Scientist: The starting design is a 77-residue minibinder against Stage V sporulation protein S, from the Terrabacteria group.

Target: MASNLSHSTPATRAVGAHSADVVERQSAEVLKVSTRSRPSAVAGAIAGVIRDSGVAEVQSIGAGATNQTIKAVAIARSYLSEEGIDIVCTPSFIDVAIDDEERTAIRLLVERR

Starting binder: ESLEERVERAFVEAVRTGDAAAVYARMSPEERRIFRRMLRIFLGMPPEERARKREAAKLGSLSSVPRMYYAMARGEW

Folding the sequences together gives this model.
């Protein structure tokens, strides 16, 4: 049962009150996307994270993987709209370390609106 | 049998039977962590997509789906 997997402990605490607006918690889950990742699977992961916490971060390196992430956000938006959840994403550049080398990645911050 | 093979087989069983709790109960902590992430991908999809994958699992025809989900769950570039 996927819904009973929310278990970790302490993360932030956002109290607060608006279940839809609460940003916490748990460990910030980062989804790393490669050219081997299919958009629909990435979209499933995004939708799941958005339902749990309202925020997902997606990282990709290179044009092919980045294309997959944009497609995945579009698909996730369709999945979530059936439940009345709308999302937006904000792209930015970040550097990540792979094998002791820095590579530039695209970070998509996906948020429930 | 490798960790990957065990978790992939467990995922297929959970999709085929619809009883992820029973499969999860038999897993080690390491297997559970990866399995939960794979399930999140599957359960994030609409009901009709999940139903198609369940039928494929019953017919032994999920193909590379479990391997792809495993790779995503491990967070590999």
């Amino acid at each position: 049962m996927a819904s009973n997997l929310s278990h970790s402990t302490p993360a932030t605490r956002a109290v607060g009150a608006h279940s839809a607006d609460v940003v916490e918690r748990q460990s910030a889950e980062v989804l790393k996307v490669s050219t081997r990742s299919r958009p629909s699977a990435v979209a499933g992961a995004i939708a799941g994270v958005i339902r749990d916490s309202g925020v997902a971060e997606v990282q990709s390196i290179g044009a092919g993987a980045t294309n997959q992430t944009i497609k995945a956000v579009a698909i996730a938006r369709s999945y979530l709209s059936e439940e009345g959840i709308d999302i937006v994403c904000t792209p930015s550049f970040i550097d990540v370390a792979i094998d002791d080398e820095e590579r530039t990645a695209i970070r998509l911050l996906v948020e429930r609106r | 049998e490798s960790l990957e093979e065990r978790v992939e087989r467990a995922f297929v069983e959970a999709v085929r039977t619809g009883d992820a709790a029973a499969v999860y109960a038999r897993m080690s902590p390491e297997e559970r962590r990866i399995f939960r992430r794979m399930l999140r991908i599957f359960l994030g999809m609409p009901p009709e997509e999940r139903a198609r994958k369940r039928e494929a699992a019953k017919l032994g025809s999920l193909s590379s789906v479990p391997r792809m989900y495993y790779a995503m769950a491990r967070g590999e570039w």

How does it sit?

Colleague: Every structure and outcome here is computed, with no measured affinity behind it. On binder helix 3, Arg40 forms salt bridges with target Glu29 and Asp52, and Ile41 rests against target Ala41 and Ala45. The following loop brings Pro46 to target Tyr79. Met68, Tyr69 and Met72 on binder helix 5 gather around target Ala41, while the terminal Trp77 lies across target Lys32, Gln59, Ser60, Ile61 and Ile98.

Scientist: Consider Leu39 to Lys in the binder. Does it raise, lower or preserve binding?

Colleague: It lowers predicted binding. Leu39, on helix 3, has no lasting target contact, yet the variant has no reliable docking position. Leucine may support the binder's own fold.

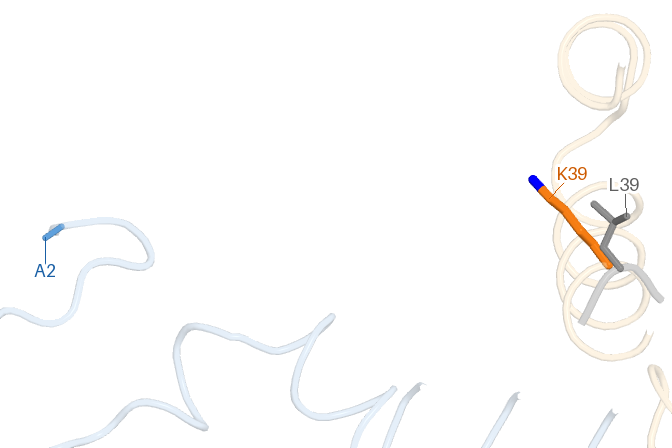
Leu39 to Lys, with the old side chain gray, the new one orange and target Ala2 blue. Dashes in these pictures mark polar contacts in a single prediction; the text counts only contacts that most of the models share.

Scientist: Does Gly44 to Glu compromise recognition of the target?

Colleague: Yes, predicted recognition is compromised. Binder Gly44, on helix 3, hydrogen-bonds through its backbone to target Arg51. With glutamate, no convincing complex emerges, perhaps because a charged side chain cannot fit there.

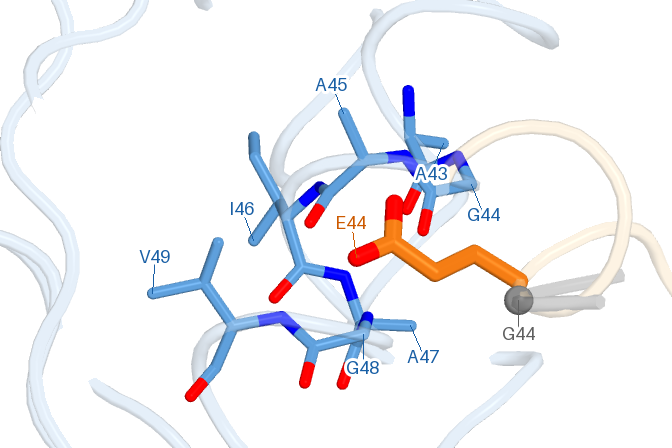
Gly44 to Glu, laid onto the earlier pose, with target Ala43 through Val49.

Scientist: Is Met68 to Glu favourable or unfavourable for binding?

Colleague: Strongly favourable, as modelled. Methionine touches target Arg38 and Ala41. Glutamate gives up Ala41 but stays against Arg38 and adds a salt bridge to it, which probably explains the gain. This variant becomes the incumbent, on which further swaps are made and judged.

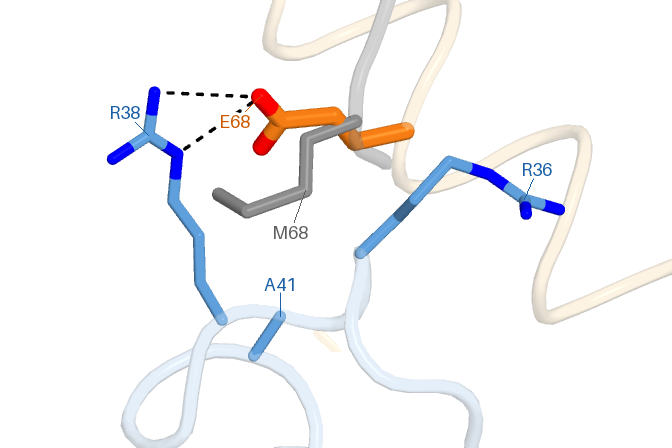
Met68 to Glu, with target Arg36, Arg38 and Ala41.

Scientist: Is Ala21 to Glu, together with Arg33 to Glu, an upgrade?

Colleague: Yes, a predicted upgrade, and both swaps carry forward. Ala21, on helix 2, only grazes target Arg13; neither Arg33, on helix 3, nor either glutamate holds a target contact. The binder repositions, but the contacts don't explain the gain, and neither swap can be credited alone.

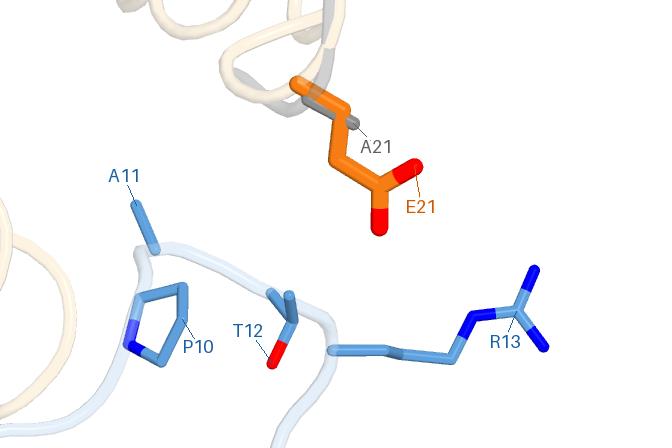
Ala21 to Glu, with target Pro10 through Arg13.

Scientist: Does Leu43 to Asp do anything to binding at all?

Colleague: Yes, it is expected to weaken it. Either residue merely brushes target Arg51, so the contacts say little. Aspartate is a poorer helix former and might unsettle helix 3.

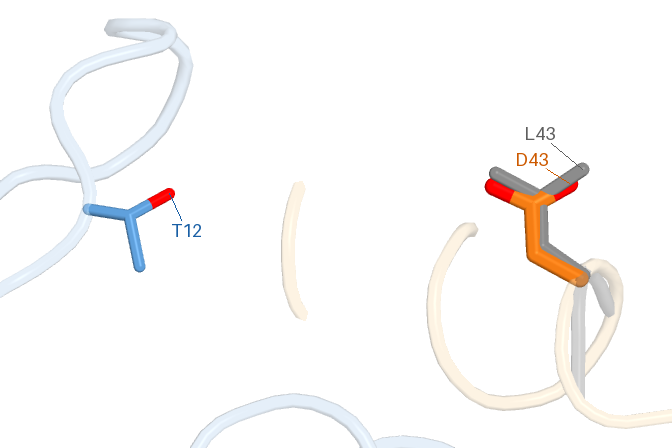
Leu43 to Asp, with target Thr12.

Scientist: How would Met45 to Leu plus Trp77 to Phe change the interaction?

Colleague: The prediction is little change, so the incumbent stays. Leucine keeps the loop's contact with target Tyr79, and phenylalanine covers tryptophan's patch plus target Val96. The binder shifts and its Gly44 loses the hydrogen bond to target Arg51, but similar hydrophobic packing seems to suffice.

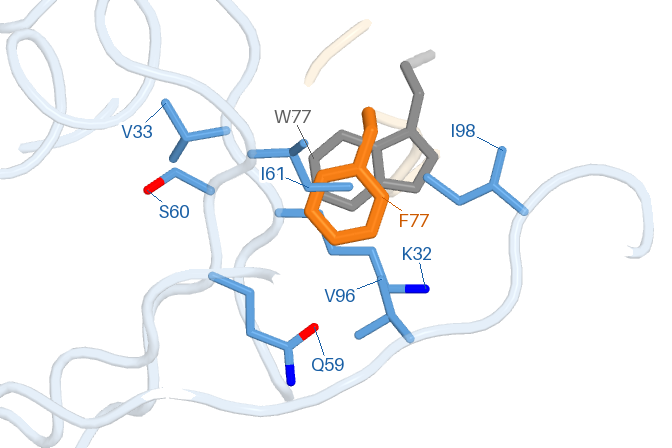
Trp77 to Phe, with target Lys32, Ile61, Val96 and Ile98.

Scientist: Take Glu68 to Tyr. Does it raise, lower or preserve binding?

Colleague: It lowers computed binding sharply. Tyrosine still lies against target Arg38, but a hydrogen bond replaces the salt bridge. The binder moves, and its Tyr24 meets target Val22. With methionine also inferior, negative charge looks important at 68.

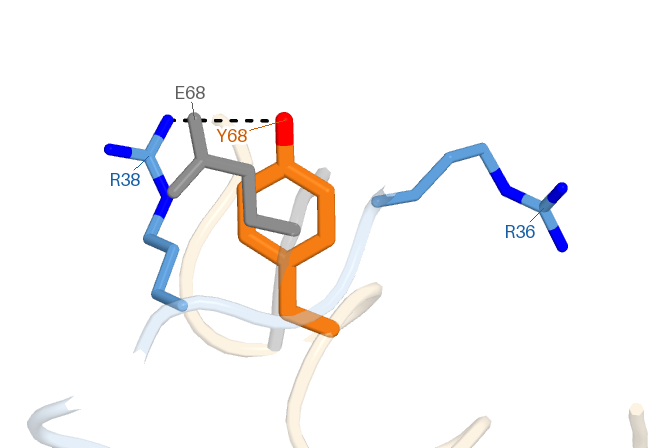
Glu68 to Tyr, with target Arg36 and Arg38.

Scientist: Do Glu33 to His and Arg36 to Pro together compromise recognition?

Colleague: Yes, modelled recognition suffers. Neither position engages the target steadily, before or after. Proline could disrupt helix 3, and binder Glu48 now approaches the like-charged target Glu82, but the swaps' effects can't be separated.

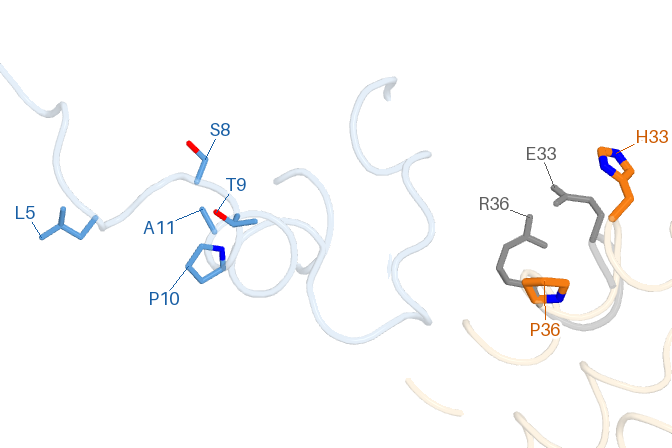
Glu33 to His and Arg36 to Pro, with target Leu5 and Ser8 through Ala11.

Scientist: Would you call Met72 to Ile favourable or unfavourable?

Colleague: Favourable in the predictions, making this the incumbent. Both residues sit against target Ala41 and Val42; the stiffer, branched isoleucine may fit that hydrophobic patch better. Binder Ile41 also picks up target Gly44, while binder Arg40 lets go of target Val49.

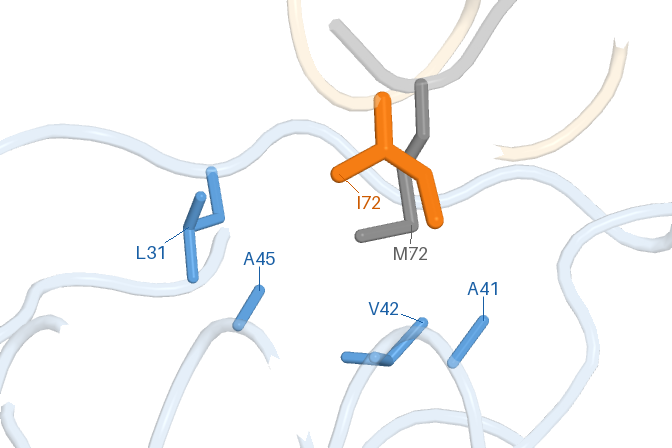
Met72 to Ile, with target Leu31, Ala41, Val42 and Ala45.

Scientist: Is Gly44 to Glu with Trp77 to Phe an upgrade?

Colleague: No, a large predicted downgrade. Binder Gly44 skims the target helix around Ala47 and Gly48, and Trp77 covers its usual patch, whereas the variant cannot be placed reliably. Glutamate is the likelier cause, since it also upsets docking alone.

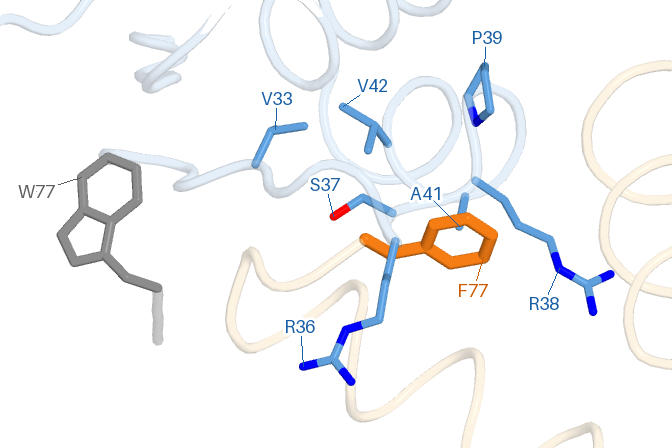
Trp77 to Phe, laid onto the earlier pose, with target Val33, Arg38 and Val42.

Scientist: Does Trp77 to Ser do anything to binding?

Colleague: Yes, it weakens predicted binding. Tryptophan's broad contact with the target's strands shrinks to a faint touch on target Ser34, suggesting serine is too small and polar. Binder Arg40 regains target Val49, and binder Ile41 loses target Gly44.

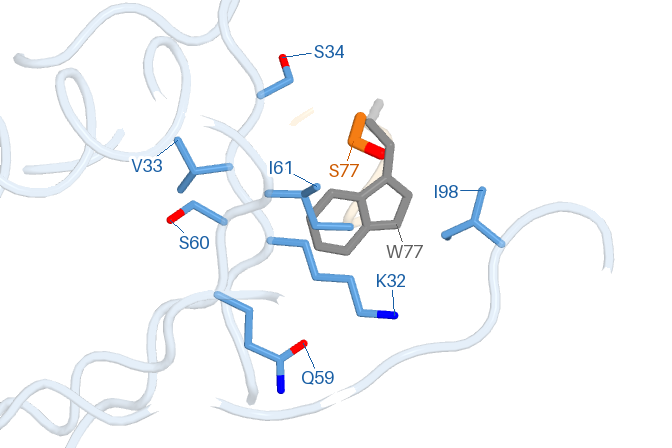
Trp77 to Ser, with target Lys32, Ser34, Ile61 and Ile98.

Scientist: How would Arg40 to Lys change the interaction?

Colleague: It likely wouldn't, going by the predictions. Lysine, also long and positive, keeps the salt bridges to target Glu29 and Asp52 and the contact with Gly48, though binder Ile41 slips off target Gly44. The incumbent keeps arginine.

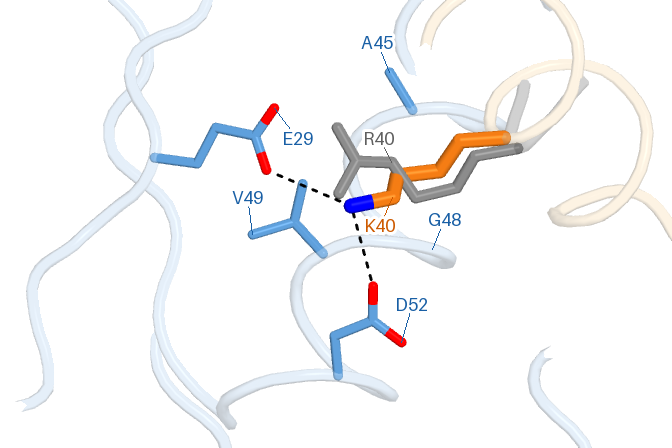
Arg40 to Lys, with target Glu29, Gly48 and Asp52.

Scientist: Consider Arg40 to Ser. Does binding rise, fall or hold?

Colleague: Computed binding falls. Serine loses the salt bridges and only grazes target Gly44 and Gly48. Binder Ile41 loses the same contact as with lysine, so the missing charge and reach are the likelier explanation.

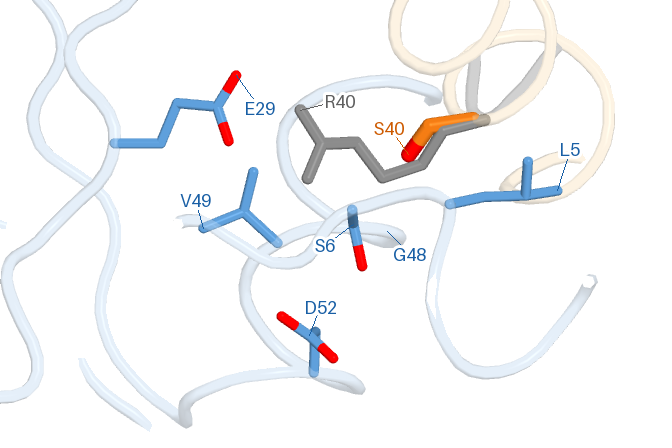
Arg40 to Ser, with target Glu29, Gly48 and Asp52.

Scientist: Does Tyr69 to Leu plus Gly75 to Glu compromise recognition?

Colleague: Yes, severely, as modelled. In the incumbent, Tyr69 leans on target Ala41, and the loop residue Gly75 lightly touches target Lys32. The variant has no dependable bound arrangement, and this pairing cannot show which swap is responsible.

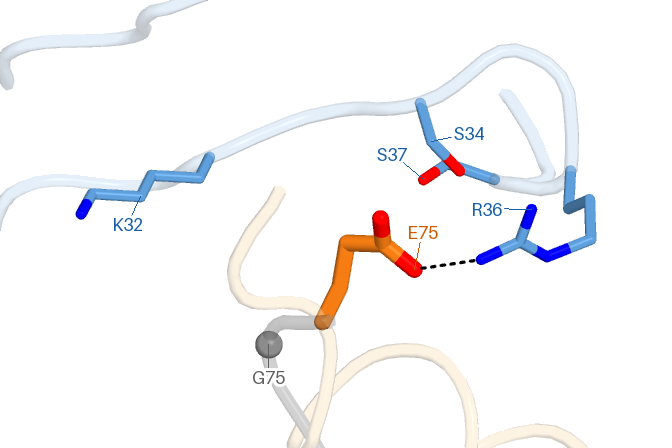
Gly75 to Glu, with target Lys32, Ser34, Arg36 and Ser37.

Scientist: Is Met45 to Phe favourable or unfavourable?

Colleague: Neither; it looks neutral in the predictions. The ring keeps target Tyr79 and reaches Ser40. Binder Arg40 adds target Val49, and binder Leu43's backbone hydrogen-bonds to target Arg51, yet the incumbent stands.

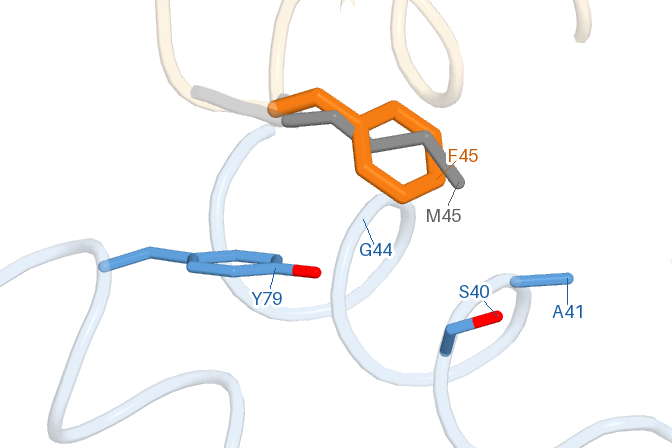
Met45 to Phe, with target Ser40 and Tyr79.

Scientist: Is Met45 to Tyr an upgrade?

Colleague: No, more of a predicted sidegrade. Tyrosine hydrogen-bonds to target Ser40 and the backbone of Ser40 and Ala41, nestling against them, Gly44 and Tyr79. The binder shifts, and its Leu43 again bonds to target Arg51. The cost of stripping water from polar groups may offset these additions. Methionine stays.

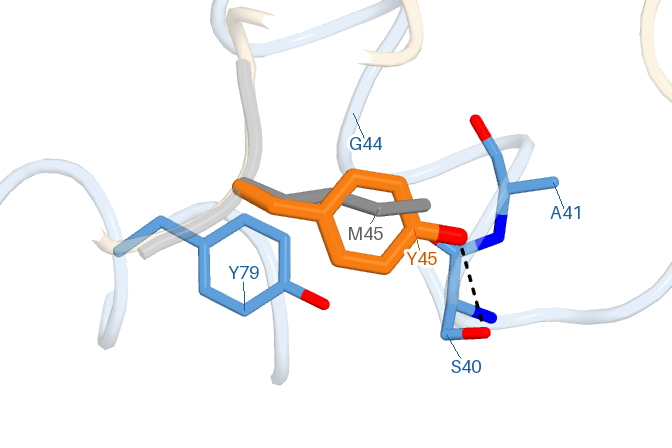
Met45 to Tyr, with target Ser40, Ala41, Gly44 and Tyr79.

Scientist: Does Tyr69 to Leu alone do anything to binding?

Colleague: Yes, it greatly weakens predicted binding. Leucine hardly reaches target Ala41, where tyrosine rests, and the binder moves. The larger ring may be needed to seat helix 5.

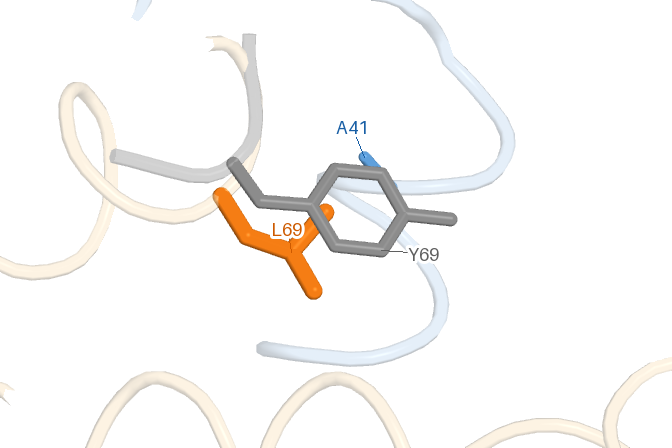
Tyr69 to Leu, with target Ala41.

Scientist: Which design comes out best overall?

Colleague: The one carrying Ala21 to Glu, Arg33 to Glu, Met68 to Glu and Met72 to Ile. It ranks far above the start, with a confidently predicted interface.

Its sequence: ESLEERVERAFVEAVRTGDAEAVYARMSPEEREIFRRMLRIFLGMPPEERARKREAAKLGSLSSVPREYYAIARGEW

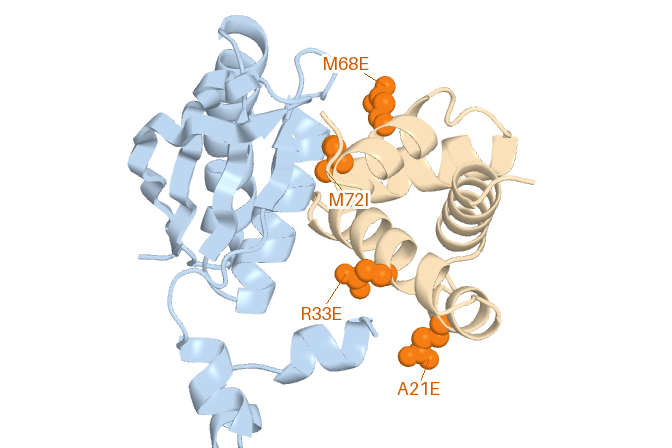
The final complex, with the target pale blue, the binder pale orange and side chains that differ from the start as orange spheres.

Scientist: What does this target want from a binder?

Colleague: The predictions favour complementary charges around a hydrophobic centre. That means glutamate at binder position 68 facing target Arg38, and arginine or lysine at 40 facing target Glu29 and Asp52. Binder Arg37 also pairs with target Glu29. In between, binder Ile41, Tyr69 and Ile72 cover the target helix around Ala41, with tyrosine preferred over leucine at 69 and isoleucine over methionine at 72. An aromatic ring at 77 suits the target's strands, while position 45, beside target Tyr79, accepts several bulky side chains without profiting from extra contacts.

They disfavour glutamate at binder position 44, serine at 40 or 77, and losing the charge at 68. Helix 3 also deserves care where it scarcely meets the target: lysine at 39, aspartate at 43, and histidine at 33 combined with proline at 36 all reduce predicted binding.